The binder covers a patch of β-sheet and adjoining loops on a cytosolic fatty-acid binding domain protein from Mytilus. The strands expose mostly threonines, along with a methionine and a leucine. One neighbouring loop is acidic, and another is rich in small polar residues.

Target sequence: MSSDEMKEKFEGKWKVYKSENLDEILKALEIGFPLRKIAAQFSPVHTITIDGRKINLIIEAGPKKKEEDFLLDAEVDKKTEDGRDGKCMTTYTDGVWTTLTTPNDTTKSAITVTRVIQGGDLVMTISRGDVTGKRIFKRT

Starting nanobody (VHH): QVQLVESGGGLVQPGRSLRLSCAASGYTLRIIYMAWYRQAPGKQRELVASIFGGRIIRYADSVKGRFTISRDNGKNTVYLQMNSLKPEDTAVYYCNVNGNSYWGQGTQVTVSS

Co-folded model of the target and the binder:
């Protein structure tokens, strides 16, 4: 089953060790300067738990902790970082875990996050509009 | 660069059908999401229908049962079959790819007796 493969590959703890274009993608996500500073100053740890089609993600960066839930092959309500309403859709296909978060406000671009395992590392790519950033994690 | 070309609009009487199509080109990233939006004069652009990963299909309540979204997997083309058209469906229809904020010129649909 695709969820069993996803659990084998992604479940566990991951610590970021390389980032590309981080500040620009955080700006495109409309994340304010205080939180952008924390994201750049600390090496976040992502803890991924997968139970069937449910994915739980805990992000820890210094004093900050964030928890997110995803549901494979479903649309769920989700607030964007600026507190506005949106929808999040999640799929796992051909080894790629993809989320698309679409703000209800059509003047704002959706946020796409892909996660793939490459050479034992988790490679996370974040895009909004024409801005793309990347974070690469080692299993810990 | 991305280009979106919508077609298939026109002037039709209430109760008739139209089929819209949209071709997307210039994409180097995987297209996982395709959608149709519409905008009537003086109103905000609203989602009409979307398809994500070929499995998650969503419709606006006002079009459920009348409109059908579909995608050609071998082509970056999305379709909207619009049946039982009503004057309230009058709008410019736009396609969208991956939720980008880039929009084409759209195709006008006018439903009038």
């Amino acid at each position: 089953m695709s969820s069993d493969e996803m659990k084998e590959k992604f479940e566990g703890k991951w610590k970021v060790y390389k980032s590309e274009n981080l500040d620009e993608i955080l700006k495109a996500l409309e994340i304010g300067f205080p939180l952008r500073k924390i994201a750049a100053q600390f090496s976040p740890v992502h803890t991924i738990t997968i139970d069937g089609r449910k994915i739980n993600l805990i992000i820890e960066a210094g004093p900050k902790k964030k928890e997110e839930d995803f549901l494979l092959d479903a649309e769920v309500d989700k607030k964007t970082e600026d507190g506005r309403d949106g929808k999040c859709m999640t799929t796992y296909t051909d080894g790629v875990w993809t989320t698309l978060t679409t703000p209800n406000d059509t003047t704002k671009s959706a946020i796409t996050v892909t996660r793939v395992i490459q050479g034992g590392d988790l490679v996370m790519t974040i895009s909004r509009g024409d801005v793309t950033g990347k974070r690469i994690f080692k299993r810990t | 660069q991305v280009q979106l070309v919508e077609s298939g609009g026109g002037l039709v009487q209430p109760g008739r059908s139209l089929r819209l199509s949209c071709a997307a080109s210039g994409y180097t990233l995987r297209i996982i999401y395709m959608a149709w939006y519409r905008q009537a004069p003086g109103k905000q652009r609203e989602l009409v229908a979307s398809i994500f990963g070929g499995r998650i299909i969503r419709y606006a309540d006002s079009v459920k049962g009348r409109f059908t979204i579909s995608r050609d997997n071998g082509k970056n083309t999305v379709y909207l079959q619009m049946n039982s058209l009503k004057p309230e469906d009058t709008a410019v229809y736009y396609c969208n790819v991956n939720g980008n904020s880039y929009w084409g010129q759209g195709t006008q649909v006018t439903v009038s007796s």

All structures and outcomes here are computed, not measured, with each substitution's effect inferred from how a prediction rates the interface. Numbering runs sequentially along each chain, without an antibody scheme. Target residues are labelled as such, and all others belong to the binder. Each variant is built on the best design so far, called the template.

## Variant 1: I32Y, R55G, S101A

In CDR1, I32 rests on target T98. In CDR2, R55 forms a salt bridge with target D73, and in CDR3, S101 hydrogen-bonds to target S109. What happens with I32Y, R55G and S101A together?

The variant outperforms the starting design in silico and becomes the template. Y32 lies against target T112 and hydrogen-bonds to it, while A101 fits against target K108 and S109, keeping a backbone bond to the latter. The salt bridge disappears, and Y33 and F52 lose some contact with the sheet. This comparison alone cannot credit any one substitution.

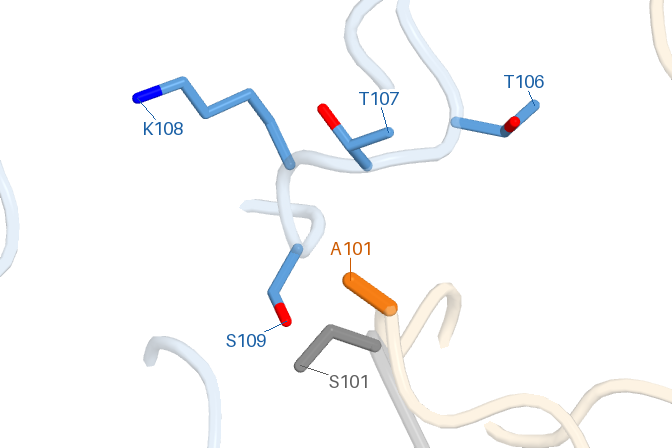
S101A beside target T106 to S109, with the old side chain gray, the new one orange and target residues blue. These views use one predicted model apiece and draw its polar contacts as dashes; the text follows the consensus of the predictions, so the two can differ.

## Variant 2: A101S

A101 sits against target K108 and S109. What does restoring the hydroxyl with A101S do?

It underperforms in silico, and the binder cannot be placed reliably. Alanine stays, perhaps because a plain methyl fits this loop without the cost of stripping water from a hydroxyl.

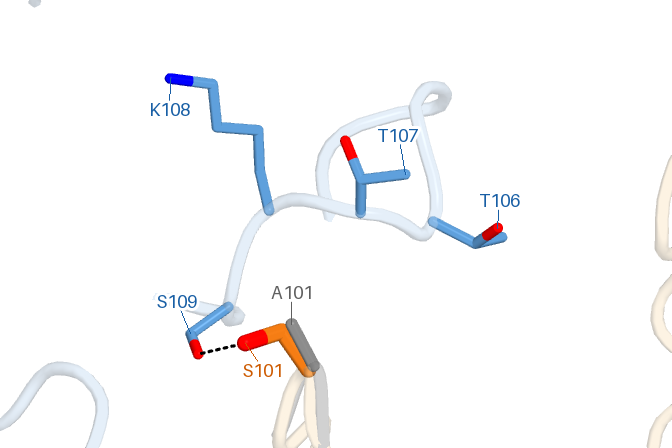
A101S beside target T106, T107, K108 and S109.

## Variant 3: G54A, R58T

In CDR2, G54 grazes target T93, and R58 lightly meets target D73, A74, E75 and M89. How do G54A and R58T fare?

The pair underperforms by a wide margin in silico and is dropped. With no dependable pose, the cause is uncertain: the loop may need glycine's flexibility, or the acidic patch may favor arginine's charge.

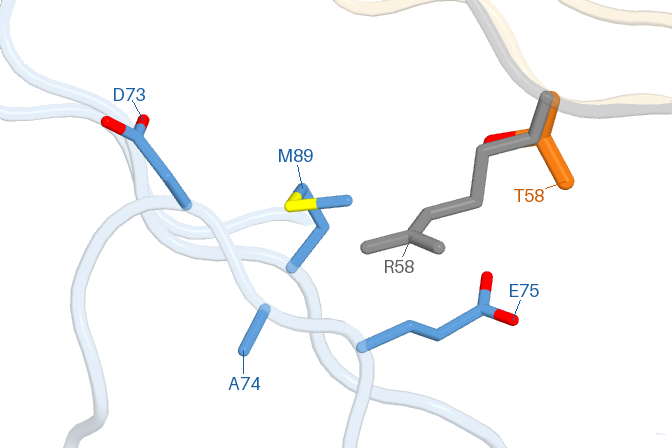
R58T, laid onto the template's pose, near target D73, A74, E75 and M89.

## Variant 4: L29Y, A101Q

L29 in CDR1 has no consistent target contact, whereas A101 touches target K108 and S109. What follows from enlarging both through L29Y and A101Q?

In silico, this variant greatly underperforms the template, which is retained. No trustworthy arrangement emerges. Glutamine may crowd the target loop, although the tyrosine could also be responsible.

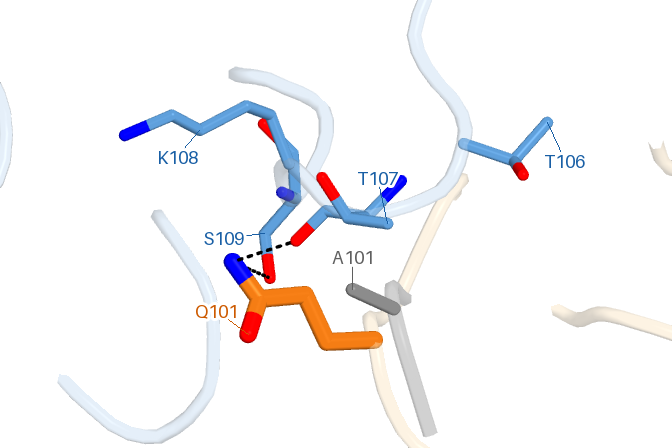
A101Q next to the target loop from T106 to S109.

## Variant 5: F52Y

The ring of F52 in CDR2 lies on target M89. Does adding a hydroxyl through F52Y matter?

It does: the variant outperforms the template in silico and replaces it. Y52 contacts target M89 and L100 and hydrogen-bonds to target E75. Meanwhile, Y32 loses its hydrogen bond to target T112 and gains contact with target T114. Tyrosine probably suits this boundary by reaching an acidic group while keeping its ring on nonpolar surface.

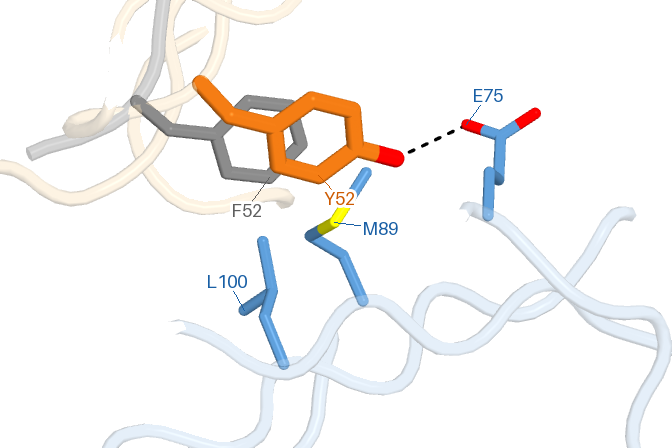
F52Y among target E75, M89 and L100.

## Variant 6: L29G, Y102H

L29 now just brushes target S127, and Y102 in CDR3 has no lasting contact. What comes of L29G and Y102H?

Together they outperform the template in silico, and both carry forward. Neither new residue steadily touches the target, so the contacts do not explain the gain.

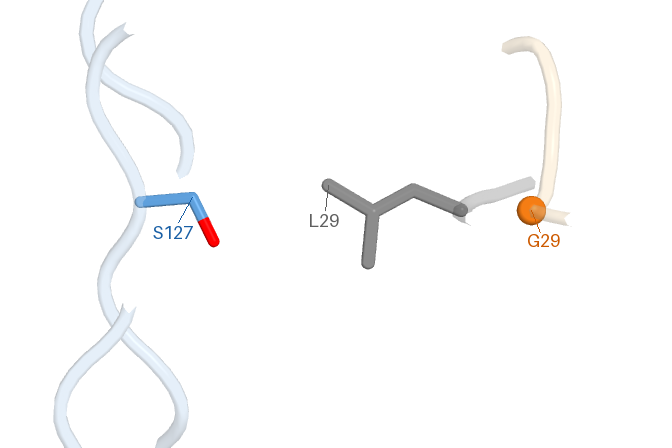
L29G near target S127.

## Variant 7: Y32V, Y52F

Y32 spans target T98, T112 and T114, while Y52 bonds to target E75 and covers target M89 and L100. How does the design respond to Y32V and Y52F?

It roughly matches the template in silico, and neither substitution is adopted. V32 touches only target T98. F52 keeps the nonpolar contacts, but target E75 loses both the hydrogen bond and a salt bridge with R58. Since tyrosine helped at 52 earlier, valine at 32 may be offsetting a loss, though it is not tested alone.

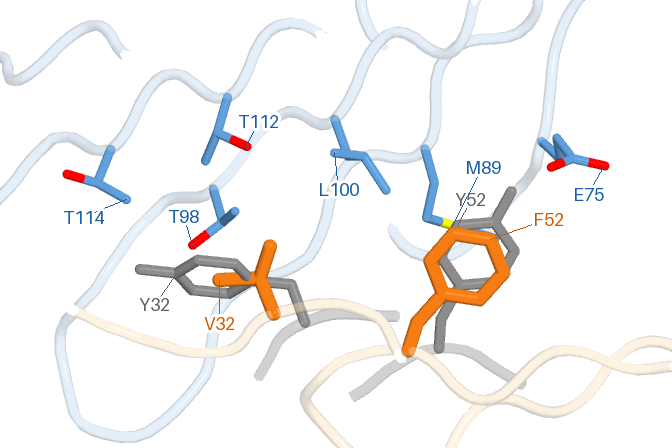
Y52F and Y32V with target E75, M89, T98, L100, T112 and T114.

## Variant 8: Y33R, S50V

Y33 in CDR1 leans on target L100, and S50 in CDR2 skims target E75. What is the effect of Y33R with S50V?

This variant strongly outperforms the template in silico and takes its place. R33 lies across target L100 and T102, while V50 still hardly reaches target E75. Arginine's long side chain may cover the sheet better, but valine, which favors β-strands, could help by supporting the binder's own structure.

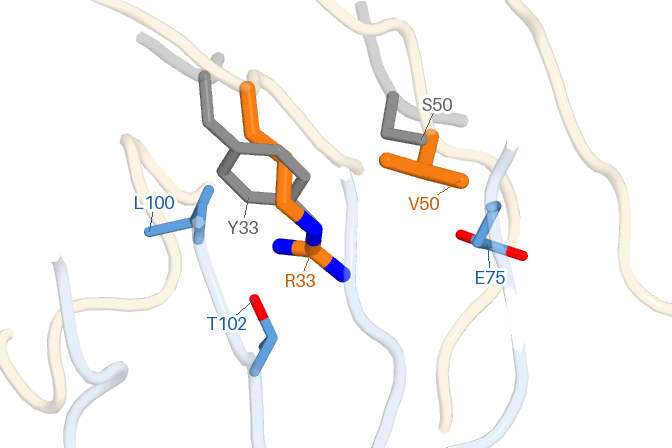
Y33R and S50V with target E75, L100 and T102.

## Variant 9: Y52L, N100G

Y52 touches target M89 and bonds to target E75, and N100 in CDR3 grazes target S109. Where do Y52L and N100G lead?

The result heavily underperforms in silico, has no reliable pose and is discarded. Leucine lacks tyrosine's ring and hydroxyl, and glycine may loosen CDR3, so either could contribute.

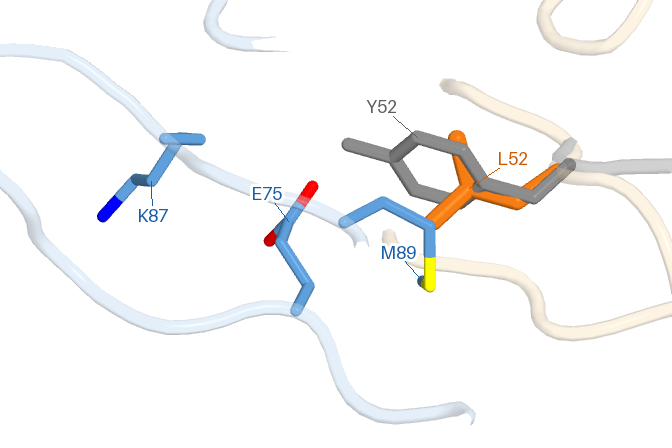
Y52L, laid onto the template's pose, near target E75, K87 and M89.

## Variant 10: R30G, Y52K, G99T

R30 in CDR1 brushes target T93, Y52 engages target E75 and M89, and G99 in CDR3 pairs its backbone with that of target A110. What do R30G, Y52K and G99T produce?

They underperform sharply in silico, leaving the template unchanged. The binder's placement is uncertain. Lysine may be a poor stand-in for the ring, or branched threonine may obstruct the backbone pairing.

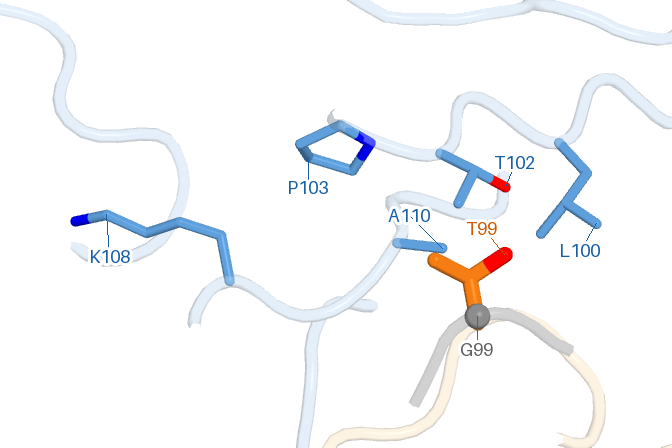
G99T, laid onto the template's pose, near target L100, T102, P103, K108 and A110.

## Variant 11: R33H

R33 stretches over target L100 and T102. How does R33H compare?

Histidine underperforms arginine by a large margin in silico, so R33 stays. H33 reaches only target L100. Y32 gains contact with target T114, but R45, Y52 and I56 all give up some packing. Arginine's reach probably matters here, and its charge may too.

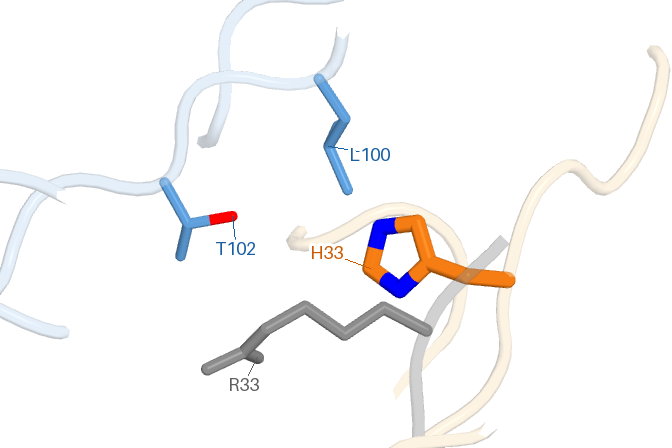
R33H over target L100 and T102.

## Variant 12: N98L

N98 in CDR3 makes only glancing contact with target L100 and A110. What happens when N98L makes it nonpolar?

In silico the variant underperforms severely, and asparagine is kept. L98 is just as marginal at the interface, and Y32 and R58 even gain contacts, so the contacts leave the loss unexplained. Asparagine's amide may help shape CDR3.

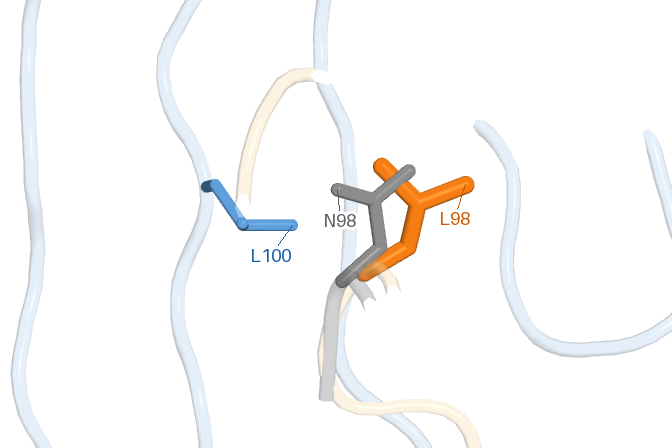
N98L beside target L100.

## Variant 13: G99A

G99 shares a backbone hydrogen bond with target A110. What does the extra methyl of G99A change?

The variant underperforms in silico, and glycine remains. The backbone bond survives and R58 gains packing against target E75, but A99 now touches target T102 while R33 no longer does. The methyl may compete with arginine for that space.

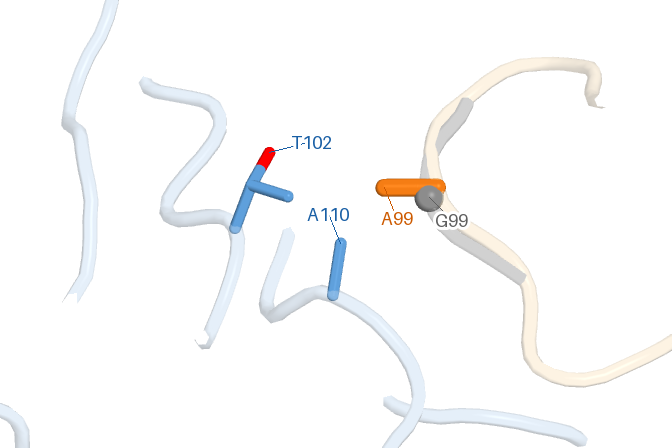
G99A with target T102 and A110.

## Variant 14: Y52L, I56V, R58N

Y52 bonds to target E75, R58 forms a salt bridge with it, and I56 rests on target D73 and M89. How does CDR2 fare with Y52L, I56V and R58N?

This combination greatly underperforms in silico and is set aside. L52 contacts target A74, E75 and M89 without a hydrogen bond, V56 scarcely reaches target D73, and N58 has no stable partner. A101 also loses its backbone bond to target S109. R33 picks up a salt bridge with target E75, apparently too little to compensate.

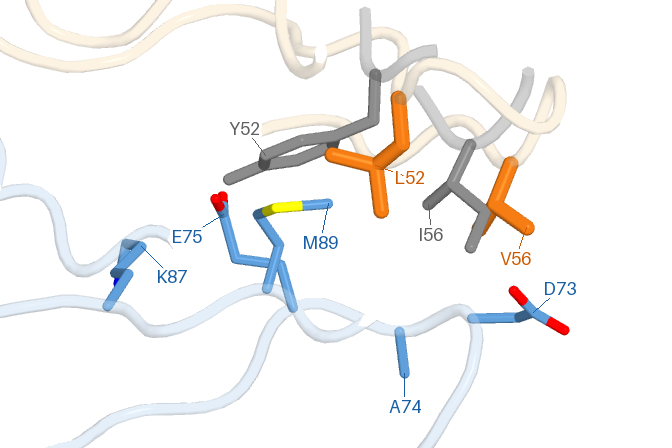
Y52L and I56V with target D73, A74, E75, K87 and M89.

## Variant 15: Y52F, A101Y

Y52 meets target E75 and M89, and A101 nestles against target T107, K108 and S109. What results from Y52F with A101Y?

The pair underperforms substantially in silico and is not kept. F52 cannot hydrogen-bond to target E75, Y101 holds only target S109, and framework R45 leaves target T106. Phenylalanine at 52 was tolerated in variant 7, so bulk at 101 is the likelier cause, though the backgrounds differ.

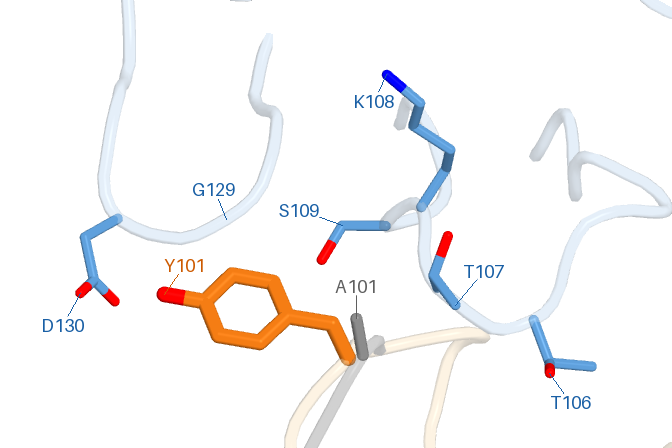
A101Y with target T106 to S109, G129 and D130.

## The final design

Variant 8 is the best overall and far outperforms the starting design in silico. It carries L29G, I32Y, Y33R, S50V, F52Y, R55G, S101A and Y102H, and its interface is predicted with confidence.

Final sequence: QVQLVESGGGLVQPGRSLRLSCAASGYTGRIYRMAWYRQAPGKQRELVAVIYGGGIIRYADSVKGRFTISRDNGKNTVYLQMNSLKPEDTAVYYCNVNGNAHWGQGTQVTVSS

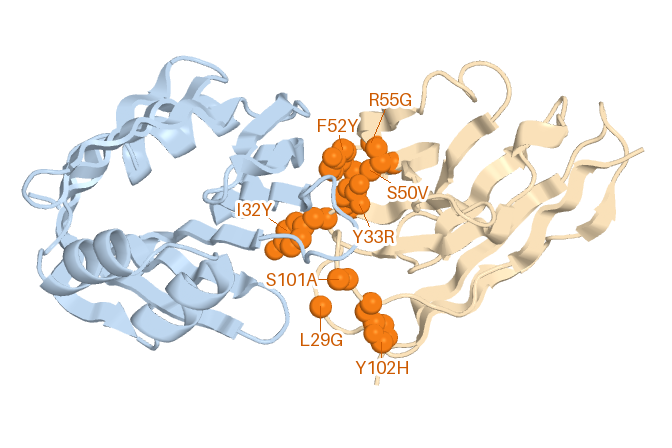
The final complex, with the target pale blue, the binder pale orange and side chains that differ from the start as orange spheres.

## What this target wants

On the sheet, the predictions favor a long arginine at binder position 33, spanning target L100 and T102. Position 32, on target T98, seems more tolerant. Where target M89 meets the acidic loop, they favor an aromatic ring at 52, preferably tyrosine for its bond to target E75. I56 adds packing there, and R58 supplies a complementary charge.

Along the target loop from T106 to A110, the predictions favor small CDR3 residues that bond through their backbones: glycine at 99 and alanine at 101. Framework Y37, R45 and W103 gather around target T106, though no variant tests them.

The predictions argue directly against histidine at 33, leucine at 98, alanine at 99 and serine at 101. From combined substitutions, and so with less certainty, they also discourage bulk at 101, a nonaromatic residue at 52 and a short, neutral one at 58.